# Substitutions in a nanobody modelled against a DnaB-like helicase N-terminal domain

The target was the DnaB-like helicase N-terminal domain protein of Orientia tsutsugamushi.

Target sequence: MEKDLAKIAPSNIQAEQMILGAILINNRTLYNINEFLLPEHFYEPLHGKIYKSINLIISKGISATVISLKNMLGNEPHLRK

Starting nanobody, numbered sequentially along the chain: QVQLVESGGGLVQAGGSLRLSCAASGRTLSNRFMGWFRQAPGKEREFVAAILWGIGLTYYADSVKGRFTISRDNAKNTVYLQMNSLKPEDTAVYYCAAGRISSLAILSPEGYDYWGQGTQVTVSS

Folding the sequences together gives this model.
């Protein structure tokens, strides 16, 4: 993972992580962006999958937290702890 | 279409402060991120700071963290860059830019589809 894409991607990947983090800290954040931001817009596919899972958790009336997200993604082999 | 007009540039002594403004006209910014980039002579345009308009989340280049603050005024459709503790190496033309949230290339010029004309900031030693 030491290609030119990896060098450019780490800064944008960090920006994506900050968006996901903001939503997990305050779930109301999602309502301000979900009309415009889709899972396929994420550069890192895992971030898109996490975003989709957050939307699903919230649509069920459950709080999206690190714990509830981990439980939903527990079958994913590349989920970070 | 979005038009961006920067103002507030000028000459300032090292250690001083300036506040740049970027007024956006035309459209609502709810689906946008707004950014500041700068370009010194002979160098490539570099990222300075950005804000996701809809949620207020901010991003900063490491070189300006703790010294610069980006903010927004929803009523005026205006983004600000407060620059404190200025250094001679901050001397550059500062550009305001807007990009669509769907691009998510917030830290890169490629993510921005509208650009202002630029405002000169000169920091003397």
């Amino acid at each position: 993972m030491e290609k030119d894409l990896a060098k450019i991607a780490p800064s944008n990947i960090q920006a994506e992580q900050m968006i996901l983090g903001a939503i997990l800290i305050n779930n109301r954040t999602l309502y301000n962006i979900n009309e415009f931001l889709l899972p396929e817009h994420f550069y890192e596919p895992l971030h898109g999958k996490i975003y989709k899972s957050i939307n699903l958790i919230i649509s069920k009336g459950i709080s999206a937290t690190v714990i509830s997200l981990k439980n939903m993604l527990g079958n994913e082999p590349h989920l970070r702890k | 279409q979005v038009q961006l007009v920067e103002s507030g540039g000028g000459l300032v002594q090292a250690g001083g402060s300036l506040r740049l403004s970027c007024a956006a006209s035309g459209r609502t910014l709810s689906n946008r991120f707004m950014g500041w980039f700068r370009q010194a002579p002979g160098k490539e345009r570099e990222f300075v700071a950005a804000i996701l308009w809809g949620i207020g989340l901010t991003y900063y280049a490491d070189s300006v963290k703790g010294r610069f603050t980006i903010s927004r005024d929803n009523a005026k459709n205006t983004v600000y860059l407060q620059m404190n503790s200025l250094k001679p190496e901050d001397t550059a033309v500062y550009y305001c830019a807007a990009g669509r949230i769907s691009s998510l290339a917030i830290l890169s010029p490629e993510g921005y589809d509208y650009w202002g004309q630029g405002t000169q900031v000169t920091v003397s030693s």

Every structure and every effect on binding reported here was computed, and none was measured.

## S30R and I101L

The predicted change in binding for S30R with I101L was an increase. In the binder's CDR1, Ser30 had only grazed target Phe36, whereas Arg30 lay against that ring and formed a salt bridge with target Glu35. Arginine suits such a site because its long stem can cover an aromatic surface while its charged tip reaches an acid. In CDR3, Leu101 kept the contact that Ile101 had made with target Ile33 but lost that with Phe36. Binder Ile106 also gained a backbone hydrogen bond to target Asn12. Both substitutions were carried forward into the parent sequence.

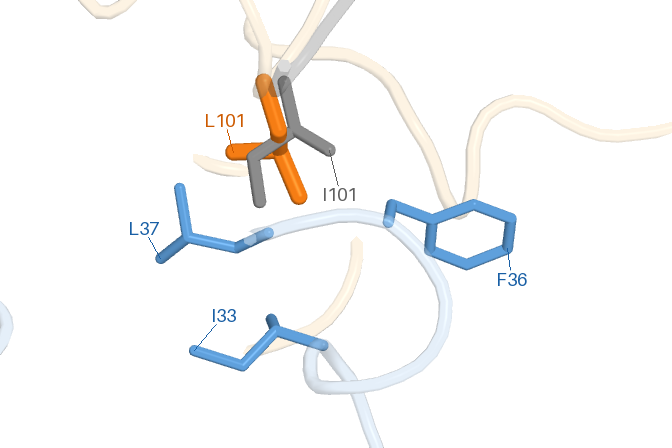
I101L beside target Ile33, Phe36 and Leu37, with the old side chain in gray, the new one in orange and target residues in blue. Dashes in these pictures mark polar contacts in a single prediction; the text counts only contacts that most of the models share.

## I106F

I106F, applied to the parent sequence, yielded a far looser predicted binder that could not be placed reliably on the target. Ile106 of CDR3 had hydrogen-bonded to target Asn12 through its backbone. Phenylalanine has the same backbone groups, so its larger ring may have prevented the loop from presenting them.

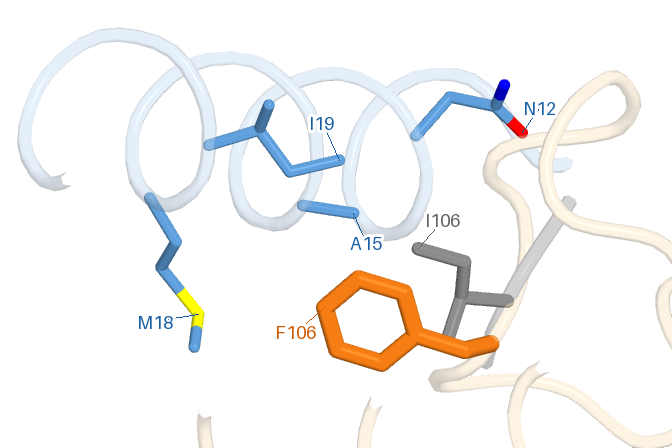
I106F with target Asn12, Ala15, Met18 and Ile19.

## R30S

The predicted affinity of the R30S mutant came out behind that of the parent sequence. The restored serine still touched target Phe36 but could not replace the salt bridge to Glu35. Binder Ile106 lost its hydrogen bond to target Asn12 and rested against Ala15 instead. Because Leu101 remained, this reversal isolated a contribution from Arg30, probably through its charge pairing, and the arginine was kept.

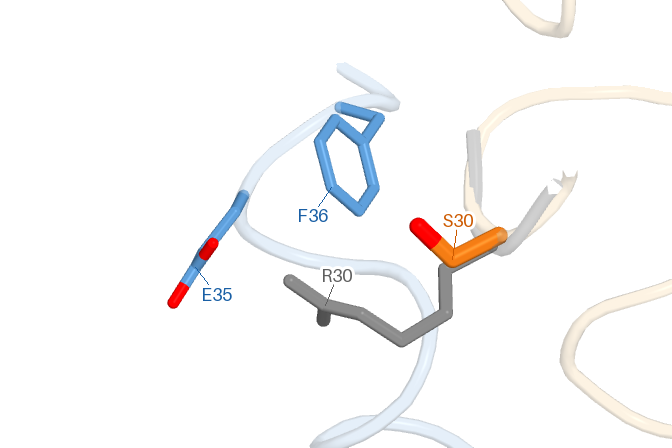
R30S with target Glu35 and Phe36.

## D113F

Following D113F, the nanobody was expected to bind less tightly. Neither aspartate nor phenylalanine at this CDR3 position made a lasting contact with the target. Elsewhere, binder Leu104 and Leu107 gained contacts with target Ile19 and Ala15, respectively, while the bond from binder Ile106 to target Asn12 disappeared. The effect therefore seemed indirect, perhaps a shift of the loop, and Asp113 was retained.

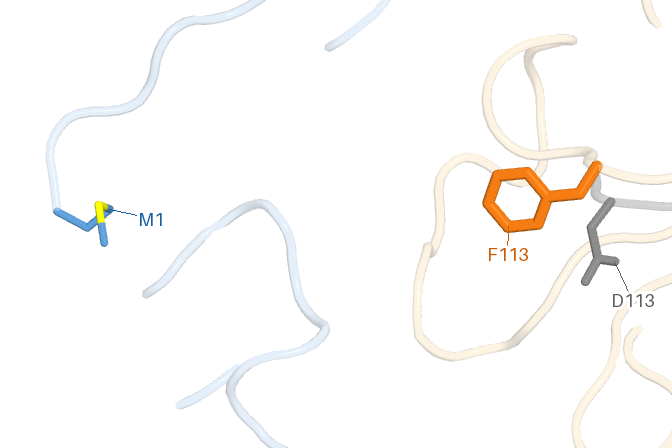
D113F with target Met1.

## Y112F

With Y112F, predicted binding fell sharply, and no dependable arrangement of the complex emerged. Tyr112 of CDR3 had made no persistent target contact, so the interface did not explain the loss. The substitution removed only a hydroxyl group, which might have helped to organize the nanobody's own loop.

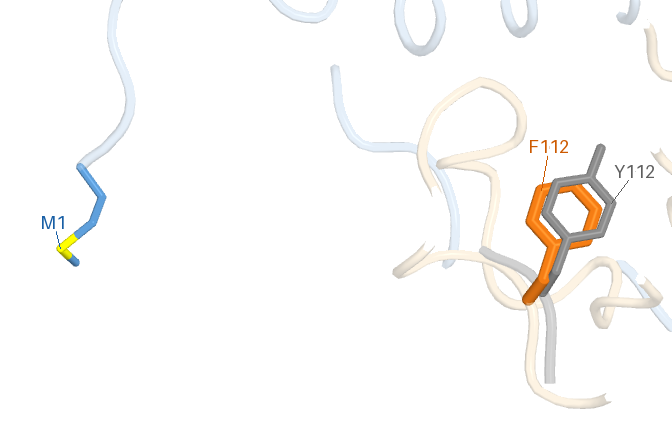
Y112F with target Met1.

## L107H

Compared with the parent sequence, the L107H mutant was predicted to bind much more weakly, and its position on the target was uncertain. Leu107 of CDR3 had rested on target Ser11 and hydrogen-bonded through its backbone to Asn12. A flat, polar imidazole was probably a poor replacement for the aliphatic side chain against this helix.

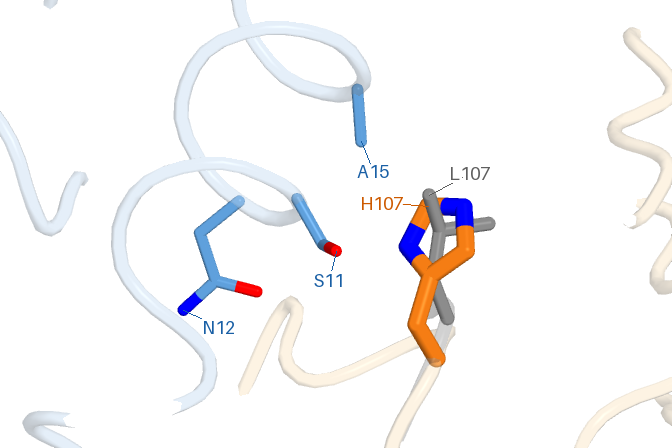
L107H with target Ser11, Asn12 and Ala15.

## N31V

The computed change in binding for N31V was a large decrease, with no trustworthy placement of the nanobody. Asn31 of CDR1 had lain against target Phe36. Although valine is more hydrophobic, it branches close to the backbone and lacks an amide, and either difference could have disturbed the loop's fit around the ring.

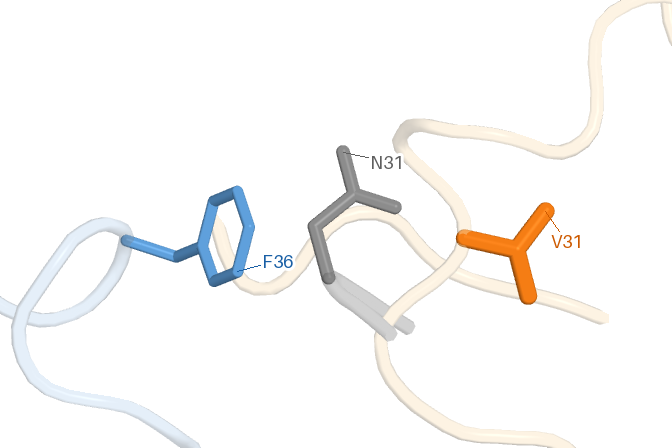
N31V, laid onto the pose of the parent sequence, with target Phe36.

## T58Y, L104Q and D113I

Together, T58Y, L104Q and D113I yielded a far looser predicted binder with no well-defined binding mode. Thr58 of CDR2 had only brushed target Met18, and binder Asp113 had no stable contact. Leu104 of CDR3, however, had been seated against target Leu37, His41 and Phe42. Placing a polar amide on this largely hydrophobic patch was a plausible cause, but the three effects could not be separated.

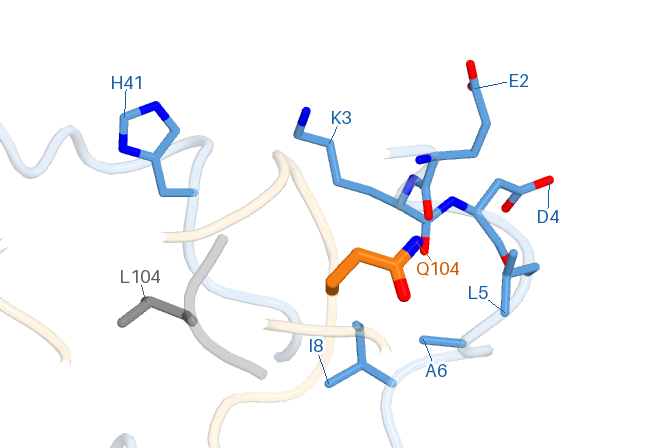
L104Q, laid onto the pose of the parent sequence, with target His41 and N-terminal residues including Leu5, Ala6 and Ile8.

## N31F, L101R and Y112K

The modelled affinity of the mutant carrying N31F, L101R and Y112K came out far behind that of the parent sequence, and the complex was left unresolved. Binder Asn31 and Leu101 had contacted target Phe36 and Ile33, respectively. Phe31 added considerable bulk, and Arg101 brought a charge to a nonpolar contact. Lys112 replaced a tyrosine that had already proved sensitive despite having no steady target partner. Any of the three could have been responsible.

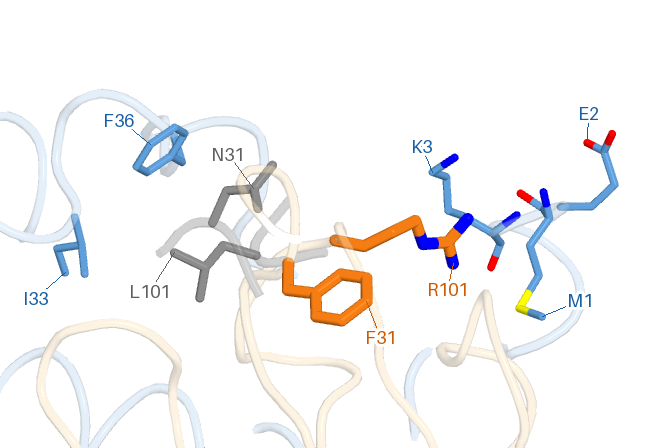
L101R and N31F, laid onto the pose of the parent sequence, with target residues including Ile33 and Phe36.

## L107Q

Following L107Q, the nanobody was predicted to bind far less tightly and had no convincing placement. Like histidine, glutamine put a polar group where binder Leu107 had met target Ser11. The two results suggested that this position needed leucine's nonpolar shape, possibly to hold its backbone within reach of target Asn12, even though both target residues are polar.

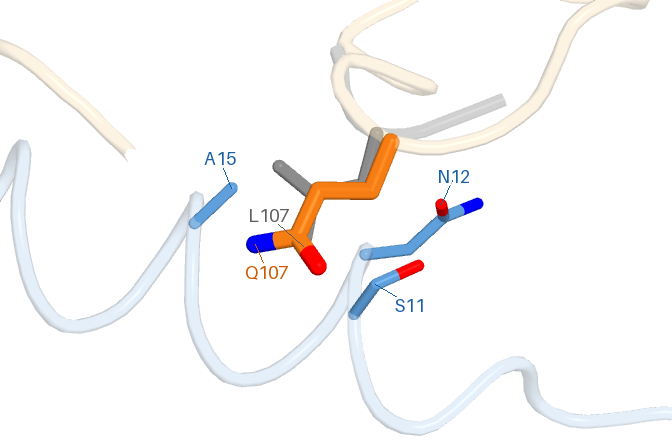
L107Q with target Ser11, Asn12 and Ala15.

## G54A, S102A and A105L

With G54A, S102A and A105L, predicted binding went up. In CDR2, Gly54 had made only marginal contact with target Asn32, whereas Ala54, with its added methyl group, settled against it. In CDR3, Ala102 preserved the contact of Ser102 with target His41, suggesting that the hydroxyl was dispensable. Ala105 had scarcely reached target Asn12, while the longer Leu105 lay against Tyr43, whose ring offers a good surface for an aliphatic side chain.

Binder Leu101 and Leu107 also gained contacts with target Leu37 and Ala15, respectively. Broader nonpolar contact probably accounted for the improvement, though no single substitution could be credited. All three entered the parent sequence.

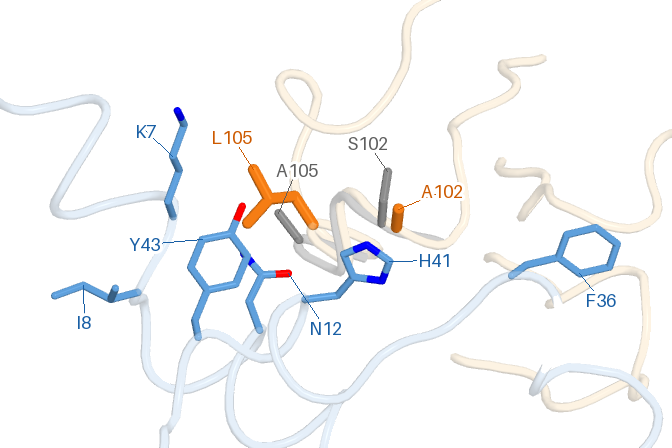
A105L and S102A with target residues including Asn12, His41 and Tyr43.

## A102G, I106V and L107P

Relative to the new parent sequence, the mutant with A102G, I106V and L107P was predicted to bind much more weakly, and it could not be positioned with confidence. Gly102 removed the methyl group at the contact with target His41, and Val106 shortened a residue whose backbone had bonded to target Asn12. Binder Leu107 had covered target Ser11, Asn12 and Ala15 and also bonded to Asn12. Proline lacks a backbone NH and restricts loop geometry, making it a likely but unproven contributor.

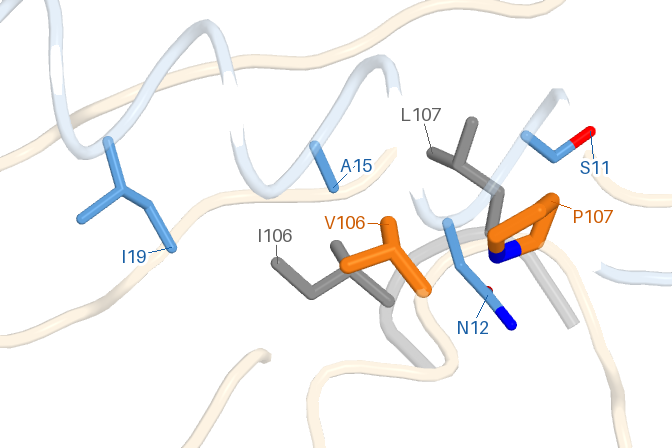
L107P and I106V with target Ser11, Asn12, Ala15 and Ile19.

## R30A and I106N

The predicted change for R30A with I106N was a steep drop in binding, and no credible complex was obtained. Alanine could not reproduce the salt bridge from binder Arg30 to target Glu35. Asparagine made binder position 106 polar, which may have unsettled the backbone facing target Asn12. Both positions had been sensitive when changed alone, but their shares in this loss were unknown.

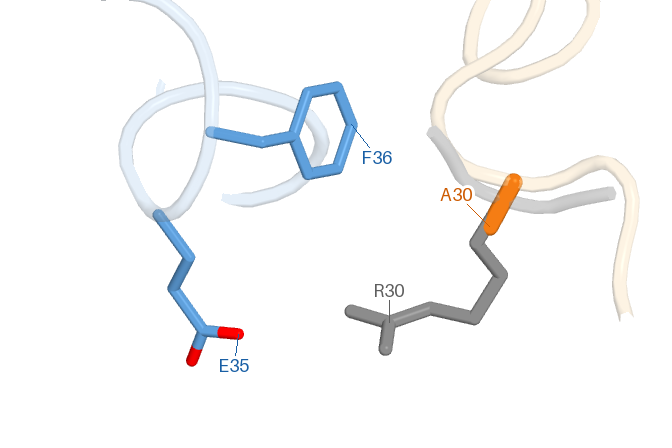
R30A with target Glu35 and Phe36.

## S108A

S108A yielded a binder predicted to be about equivalent to the parent sequence. Ser108 of CDR3 had hydrogen-bonded to target Asn12, which alanine hardly touched. Binder Leu104 gained a backbone hydrogen bond to Asn12, perhaps in compensation, while losing contact with target Glu16. The serine's bond thus appeared replaceable, but the substitution offered no advantage and was not kept.

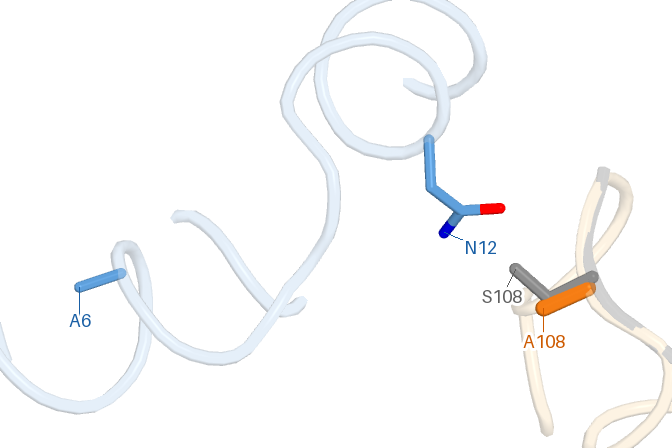
S108A with target Ala6 and Asn12.

## I55F and L57V

The predicted affinity of the mutant with I55F and L57V came out far behind that of the parent sequence. In CDR2, Ile55 had contacted target Thr29 and Ile33, and Phe55 extended this to Ile19, Ala22 and Ile23. Binder Leu57 had covered target Met18, Ile19 and Ala22, whereas the shorter valine left Ile19 and only skimmed the others.

Binder Ala54 also lost contact with target Asn32, and binder Leu104 with target Glu16. The hydrogen bond from binder Ser108 to target Asn12 gave way to one from the Leu104 backbone. The ring may have displaced the loop, or valine may have left a gap. In either case, the wider contact at position 55 did not rescue the pair.

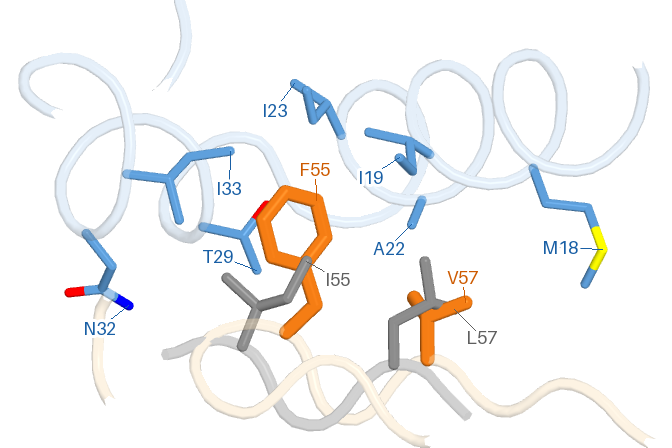
I55F and L57V with target Met18, Ile19, Ala22, Ile23, Thr29, Asn32 and Ile33.

## L52I

Following L52I, the nanobody was predicted to bind more tightly, and the substitution was retained. Both side chains at this CDR2 position rested on target Ile19, so the contacts did not explain the gain. Isoleucine, equally large but branched nearer the backbone, may have fitted that hydrophobic surface more closely.

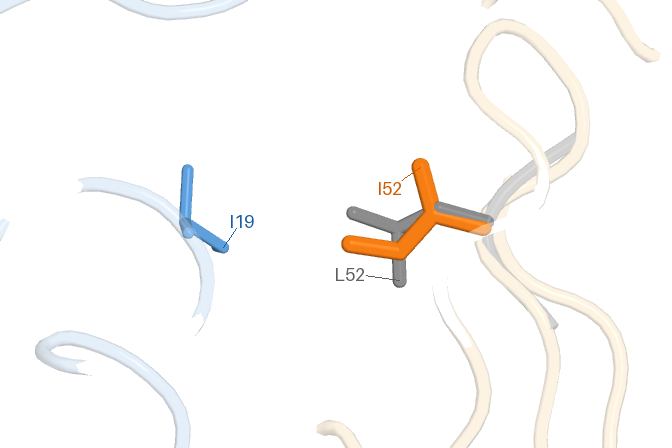
L52I with target Ile19.

## The resulting design and what the target favors

The best design carried S30R, L52I, G54A, I101L, S102A and A105L. It was predicted to bind far better than the starting nanobody, although confidence in its modelled interface was only moderate.

Final sequence: QVQLVESGGGLVQAGGSLRLSCAASGRTLRNRFMGWFRQAPGKEREFVAAIIWAIGLTYYADSVKGRFTISRDNAKNTVYLQMNSLKPEDTAVYYCAAGRLASLLILSPEGYDYWGQGTQVTVSS

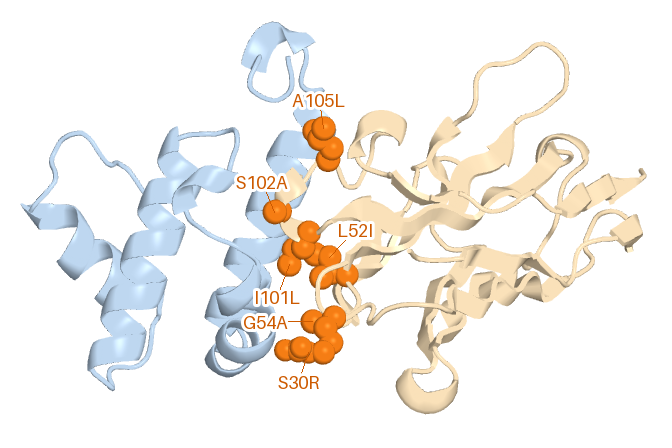
The final complex, with the target in pale blue, the binder in pale orange and side chains that differ from the start as orange spheres.

The predictions favored aliphatic side chains over the target's hydrophobic surface. In CDR2, Ile52, Ile55 and Leu57 covered target Met18, Ile19 and Thr29, while the small Ala54 met Asn32. In CDR3, Leu101 lay on target Ile33 and Leu37, Ala102 on His41, Leu104 on the patch around Leu37, His41 and Phe42, and Leu105 on Tyr43.

The favored polar interactions were localized. Binder Arg30 paired with target Glu35 and, with Asn31, covered Phe36. The backbones of binder Ile106 and Leu107 bonded to target Asn12, and that of Ser103 to Tyr43. Binder Tyr59, which was never varied, bonded to the backbone of target Ala15.

The predictions argued against serine at binder position 30, valine at 31, phenylalanine at 106 and polar side chains at 107. Phenylalanine was also disfavored at 112 and 113, despite the lack of steady target contact there. Less certainly, because they were tested only in combinations, polar or charged residues at 101 and 104, proline at 107, and a larger residue at 55 paired with a shorter one at 57 appeared best avoided.